# Designing a minibinder for Paenibacillus RPN8/RPN11

The target is a Paenibacillus protein annotated as proteasome lid subunit RPN8/RPN11, with a JAMM metalloenzyme motif.

Target sequence: MIIRMSSGLYEELIRYCRSKLPEEACGFIQGCSVEGGFNATQFIPMTNNALNPFEHFAMNPAEIVPILYKKEPQMIGIFHSHPSTEADLSQEDGFTEWHTLPTYWIFSFQHPSAPVLQIFNIKKADQTRFNKLSFVIDQ

Its site spans a largely hydrophobic helical stretch from P61 to Y69, nearby F28, M59 and M75, and a loop from E97 to L101.

The starting binder has 70 residues: QNFGRLLSEEEYQERIREALREFGIDPDEPFVQAFTRQYARYMKPFPERVGPEAQAPGLEALRRRLREDQ

The predicted pose of the binder on its target:
């Protein structure tokens, strides 16, 4: 499975996540299913309502309700940022409610001038399992 | 009636799915499935109340918000 995005979308995501530092940014990824993966086309920024937003993210479900009426583009993922750690899964991520989404995106600003993106596939079971995905940033 | 018991998480999620269907939202869509789990965990029962009444405000709040955003 390969995820494709434009450089414009990537730069917008980075700009958004950077604007939230030192807090974690979060939101959803929209796009479409294609043979062999997904094309990511846009994102929906969401407010981080965590009690400690420097180290966690949480969304208020009431703020998600309007999005339930949006049928296009398809919701293909969820993203959040790590202001000071690498783009890797925490133990907390293993209990995500968002495991029915095909993609889980983590942006790291551990090195603020050189942000890192990792994208994981979420496999549904009684236990959630994550597999790293390849992605391409096209111009 | 014999209650004083909370709905299980699965039963509460089914009530959420029922509300979503009333508003034309497909509860089997992957994003909606994730929302349903999130909502069920976020809207914790009030321990001062008994049975389904502890969970009813969460379901009514959902229906109200669905009406407002429709």
């Amino acid at each position: 499975m390969i995820i494709r995005m434009s450089s414009g979308l990537y730069e917008e995501l980075i700009r958004y996540c950077r604007s939230k530092l030192p807090e974690e940014a979060c939101g959803f990824i929209q796009g479409c299913s294609v043979e062999g993966g997904f094309n990511a086309t846009q994102f929906i920024p969401m407010t981080n309502n965590a009690l400690n937003p420097f180290e966690h993210f949480a969304m208020n479900p009431a703020e998600i309700v309007p999005i339930l009426y949006k049928k296009e583009p398809q919701m293909i993922g969820i993203f959040h940022s790590h202001p000071s750690t690498e783009a890797d899964l925490s133990q907390e991520d293993g209990f995500t409610e968002w495991h029915t989404l095909p993609t889980y995106w983590i942006f790291s600003f551990q090195h603020p001038s050189a942000p890192v993106l990792q994208i994981f596939n979420i496999k549904k079971a009684d236990q959630t399992r994550f597999n790293k995905l390849s992605f391409v940033i096209d111009q | 009636q014999n209650f004083g018991r909370l709905l299980s998480e699965e039963e509460y999620q089914e009530r959420i799915r029922e509300a979503l269907r009333e508003f034309g939202i497909d509860p089997d869509e992957p994003f909606v499935q994730a929302f349903t789990r999130q909502y069920a965990r976020y809207m914790k029962p009030f321990p001062e109340r008994v049975g389904p009444e502890a969970q009813a405000p969460g379901l009514e709040a959902l229906r109200r918000r669905l009406r407002e955003d429709q």

All structures and effects on binding here are computed, not measured. Each variant edits the reference, meaning the best design so far, and is compared with it. Edited positions always belong to the binder.

## 1. Positions 39 and 50

Is Y to L at position 39, with V to A at 50, a downgrade? Yes, a large predicted downgrade. In the binder's second helix, Y39 rests against target P61, which leucine only grazes. Position 50 makes no lasting contact either way. Aromatic rings stack well on proline, so losing this one is a plausible cause.

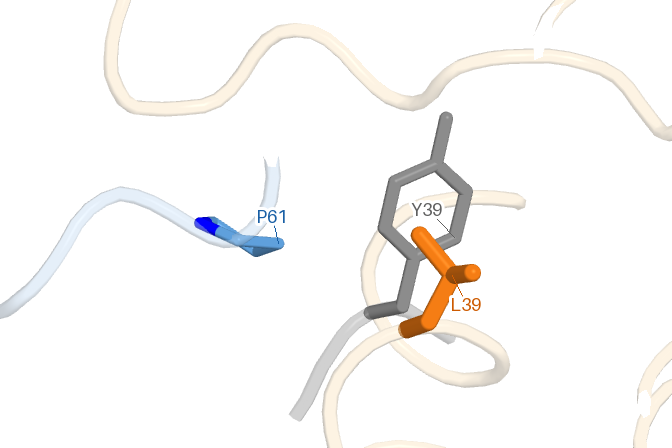
Y to L at position 39 near target P61, with the old side chain gray, the new one orange and target residues blue. Only one of the repeated predictions is pictured each time, with dashes for its possible hydrogen bonds; only those that persist from model to model count as bonds in the text.

## 2. Positions 23 and 25

Does binding go up, down or stay flat with F to W at position 23 and I to P at 25? Sharply down, in the prediction. Position 23, in the first helix, still brushes target Y69, and loop position 25 still meets target L68 and Y69. These contacts leave the drop unexplained, though proline may constrain the loop.

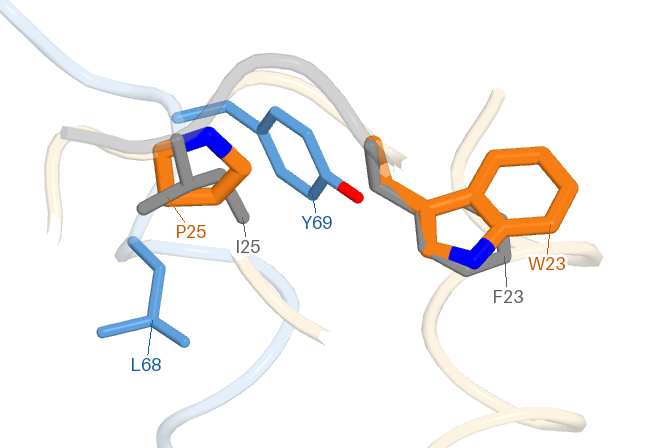
F to W at 23 and I to P at 25, near target L68 and Y69.

## 3. Positions 38 and 58

How does the design bind with Q to V at position 38 and G to V at 58? It is predicted to bind far more weakly. Q38, in the second helix, reaches target E97 and W98, but the shorter valine holds neither. Binder R65 also leaves target V65. Position 58 stays off the interface, although added bulk there could disturb the fold.

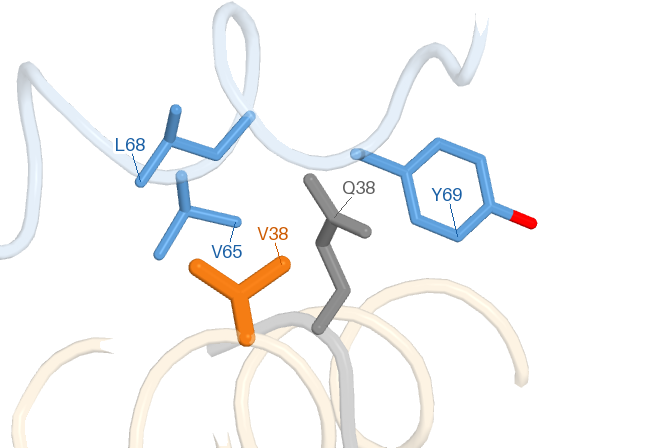
Q to V at 38 with target V65, L68 and Y69, the old binder overlaid on the new pose.

## 4. Positions 66 and 69

Would you expect L to V at position 66 and D to E at 69 to help? No, they are predicted to hinder engagement. Both third-helix positions keep their partners: target V65 and Y69 for 66, and target P66 and Y69 for 69. The contacts offer no explanation, but valine generally suits helices less well than leucine.

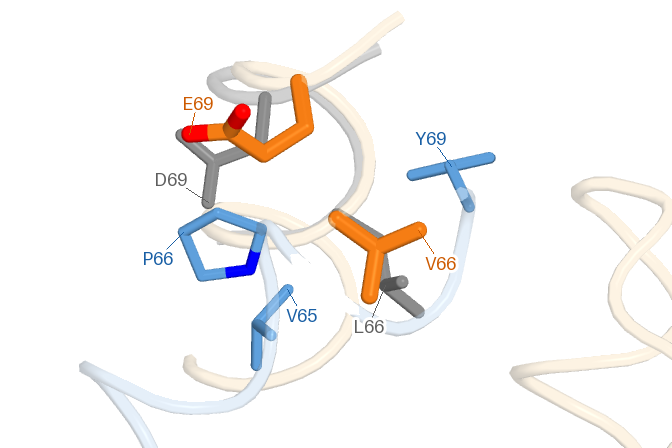
L to V at 66 and D to E at 69, near target V65, P66 and Y69.

## 5. Positions 33 and 35

Do Q to Y at position 33 and F to L at 35 leave the design holding the target better or worse? Much worse, as modelled. Position 33 stays against target T100. F35 covers target P61, I64, V65 and L68, whereas leucine misses V65. Binder R37 gains a salt bridge to target E97 but loses hydrogen bonds to that residue's backbone and to H99. A smaller side chain at 35 may seat the second helix less well.

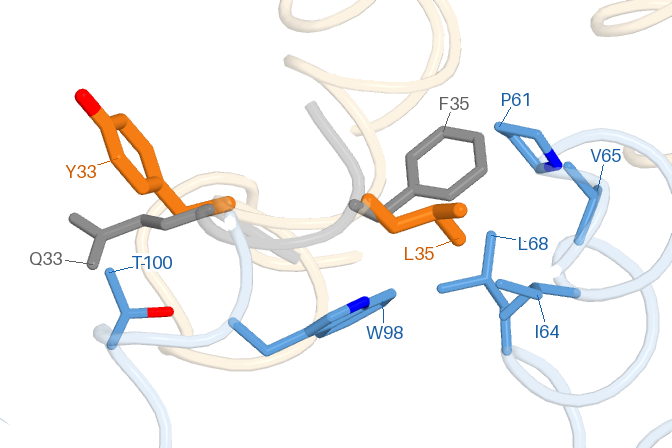
Q to Y at 33 and F to L at 35, near target P61, I64, V65, L68 and T100.

## 6. Positions 31 and 66

How do F to W at position 31 and L to I at 66 affect the bound state? It is predicted to be strongly destabilised. F31, in the second helix, nestles among target F28, I64, I67, L68, M75, W98 and L101. Tryptophan loses F28, I64 and W98, suggesting that it is too large to settle into this pocket. Isoleucine at 66 also loses target V65, and binder R37 releases target H99.

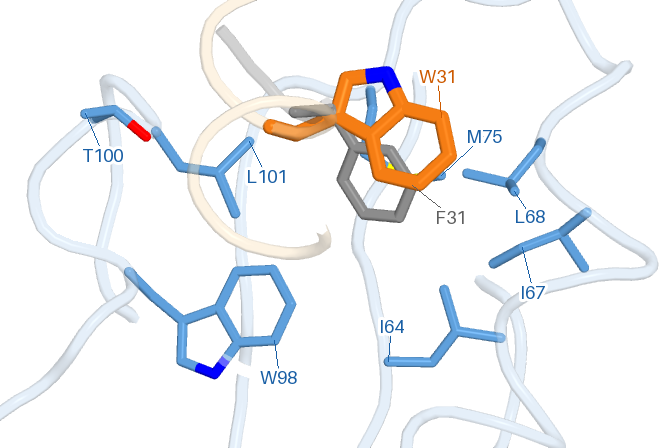
F to W at 31 among target I64, I67, L68, M75, W98 and L101.

## 7. Positions 38 and 69

Is Q to F at position 38, with D to S at 69, a downgrade? No, a predicted upgrade. F38 keeps glutamine's contacts with target E97 and W98 and adds M59, P61 and I64. S69 retains target P66 and Y69. The ring's coverage of hydrophobic surface is the likelier cause, though neither edit is tested alone. Both carry forward into the new reference.

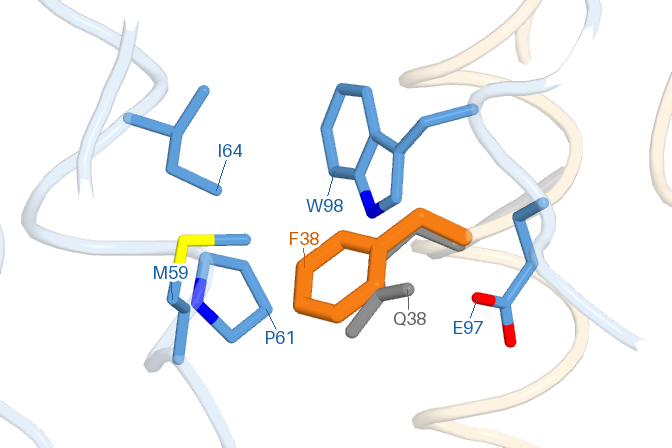
Q to F at 38 among target M59, P61, I64, E97 and W98.

## 8. Positions 33 and 42

Is binding up, down or flat with Q to E at position 33 and Y to F at 42? About flat, by computation. Glutamate only skims target T100, where glutamine sat more closely. Position 42, further along the second helix, keeps target P61, so its hydroxyl seems dispensable. The reference stays.

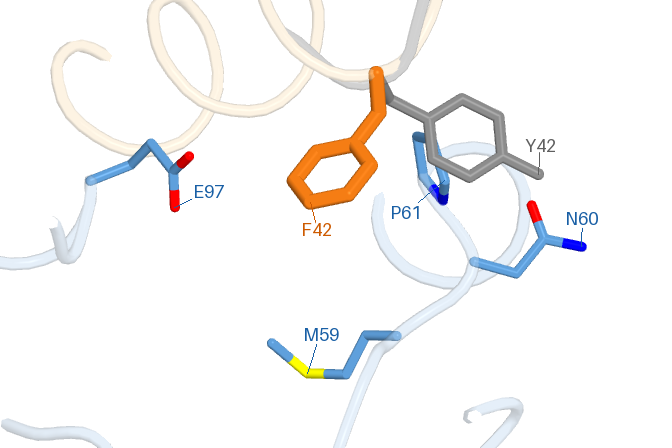
Y to F at 42 near target M59, N60, P61 and E97.

## 9. Positions 23 and 34

How does the design bind with F to I at position 23 and A to L at 34? Far more weakly, the prediction suggests, and its placement is unreliable. In the reference, F23 touches target Y69 and A34 lies against target W98. Leucine may not fit where alanine's methyl does, but losing the ring at 23 could also matter.

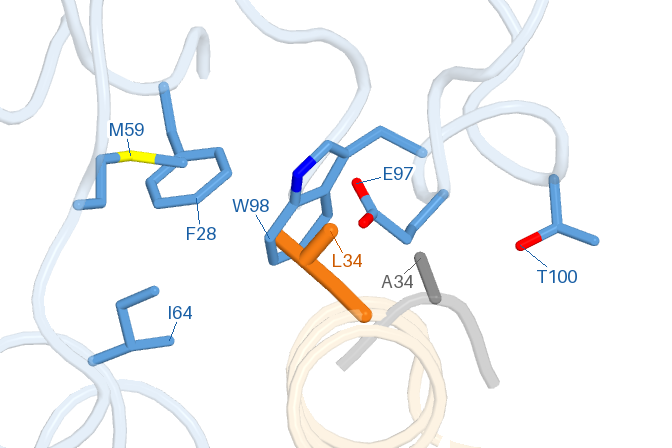
A to L at 34 near target I64, W98 and T100, the variant overlaid on the earlier pose.

## 10. Positions 34 and 35

Would you expect A to Q at position 34 and F to P at 35 to help? No, they are expected to hinder engagement greatly, and the bound arrangement is uncertain. Glutamine may crowd target W98. Proline removes the ring that covered the target's helix and probably distorts the binder's own.

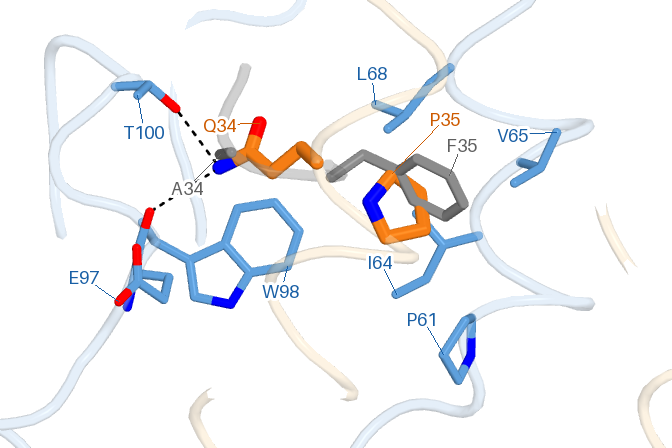
A to Q at 34 and F to P at 35, near target P61, I64, V65, L68 and W98.

## 11. Positions 39 and 42

With Y to F at position 39 and Y to E at 42, does the variant hold the target better or worse than the reference? Neither, as predicted binding looks about equal. Both positions still meet target P61, and binder R65 adds a hydrogen bond to the backbone of target A62. A ring without a hydroxyl seems sufficient at 39, while 42 tolerates even a charge. Neither edit is kept.

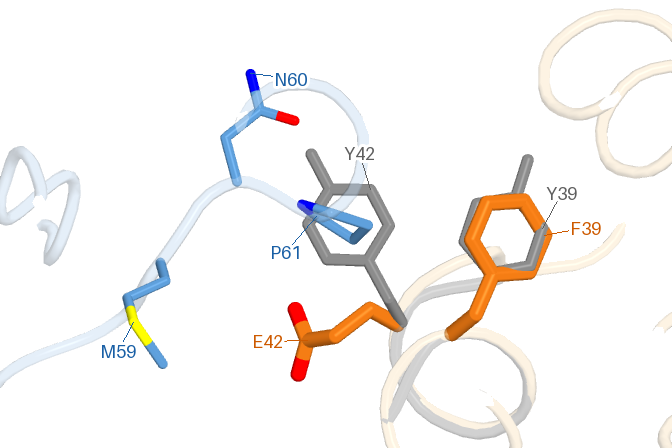
Y to F at 39 and Y to E at 42, near target M59, N60 and P61.

## 12. Positions 23 and 39

What do F to L at position 23 and Y to D at 39 do to the bound state? It is heavily destabilised in the model, with no trustworthy placement. The edits remove rings that lay against target Y69 and P61, respectively. Aspartate probably makes a poor partner for nonpolar proline, though either loss could contribute.

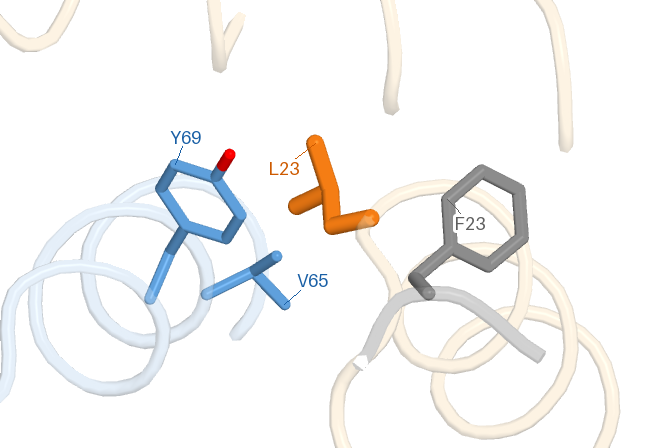
F to L at 23 near target V65 and Y69.

## 13. Positions 20 and 47

Is L to V at position 20, with P to A at 47, a downgrade? No, it is predicted to be an upgrade. Position 20, in the first helix, only brushes target L68 before and after, and 47 has no persistent contact. The interface does not explain the gain, although alanine may favor the second helix. Both edits join the reference.

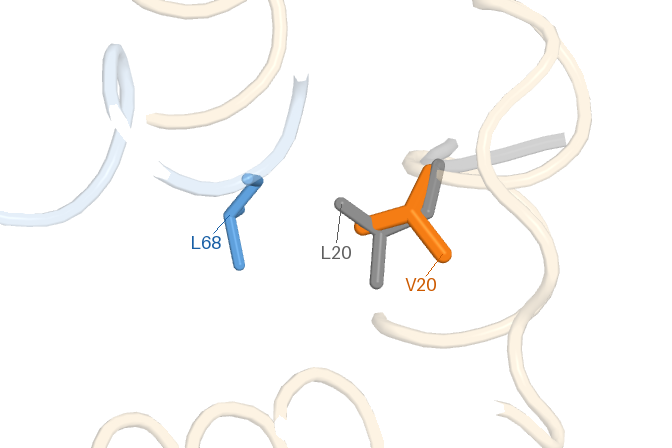
L to V at 20 near target L68.

## 14. Positions 34 and 39

Is binding up, down or flat with A to R at position 34 and Y to N at 39? Steeply down in the prediction, with no dependable bound structure. Arginine brings bulk and charge where alanine met target W98, and asparagine removes the ring from target P61. Either could be responsible.

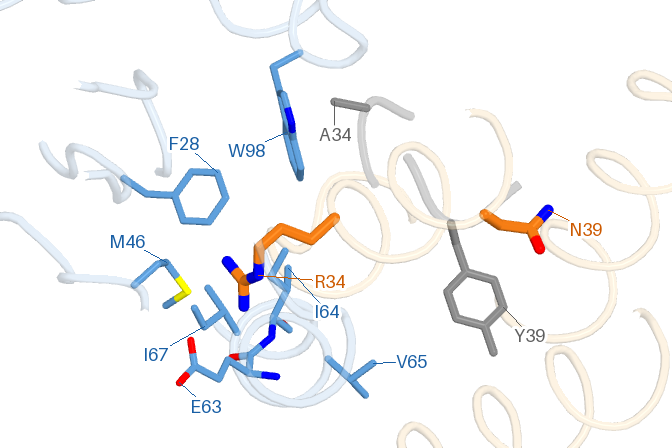
A to R at 34 and Y to N at 39, with target I64, V65 and W98, the variant overlaid on the earlier pose.

## 15. Positions 32 and 65

How does the design bind with V to K at position 32 and R to E at 65? Much more weakly, as computed, and where it sits is unclear. In the reference, V32 grazes target L68, while third-helix R65 lies along target A62 and V65. Lysine may bring charge too near hydrophobic surface, and glutamate lacks arginine's reach.

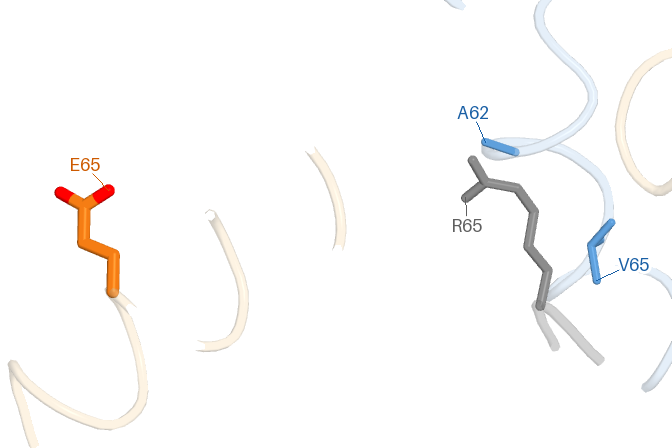
R to E at 65 near target A62 and V65, the variant overlaid on the earlier pose.

## 16. Positions 38 and 65

Would you expect F to R at position 38 and R to L at 65 to help? No, in the model they hinder engagement severely. The binder shifts to a different pose. Position 38 abandons its patch around target P61 and W98 for L68 and L101, while 65 trades target A62 for P66 and Y69. A charged side chain probably cannot replace the ring on that largely hydrophobic patch.

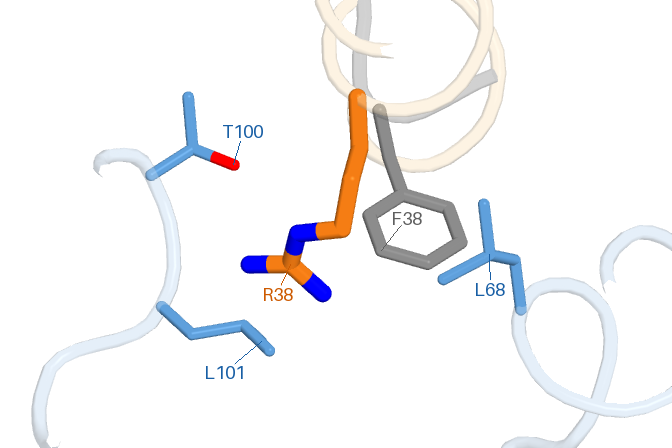
F to R at 38 with target L68, T100 and L101, the old binder overlaid on the new pose.

## The resulting design

Variant 13 is the best overall, carrying L to V at 20, Q to F at 38, P to A at 47 and D to S at 69. Its interface is confidently modelled, and it is predicted to bind far better than the start.

Final sequence: QNFGRLLSEEEYQERIREAVREFGIDPDEPFVQAFTRFYARYMKPFAERVGPEAQAPGLEALRRRLRESQ

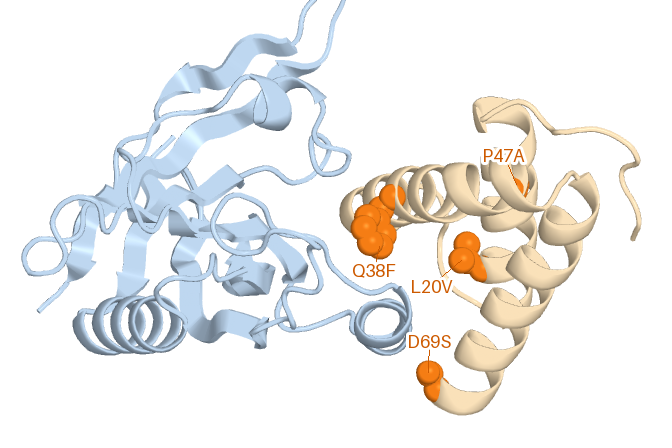
The final complex, with the target pale blue, the binder pale orange and side chains that differ from the start as orange spheres.

## What this target wants

Because edits come in pairs, preferences at single positions are inferences. The predictions favor an aromatic face on the binder's second helix: F31 in the hydrophobic pocket, F35 across the target's helix, F38 between target P61 and W98, and Y or F at 39 against target P61. They also favor small alanine at 34.

Around this core, binder R37 hydrogen-bonds to the target's loop and binder R41 forms a salt bridge with target E97, though neither is tested by an edit. Binder F23, I25, R65 and L66 line the target's helix and appear worth keeping. Position 42 looks permissive, and 33 accepts glutamate.

The predictions argue against enlarging 31 or 34, removing the rings at 35, 38 or 39, and placing proline at 25 or 35.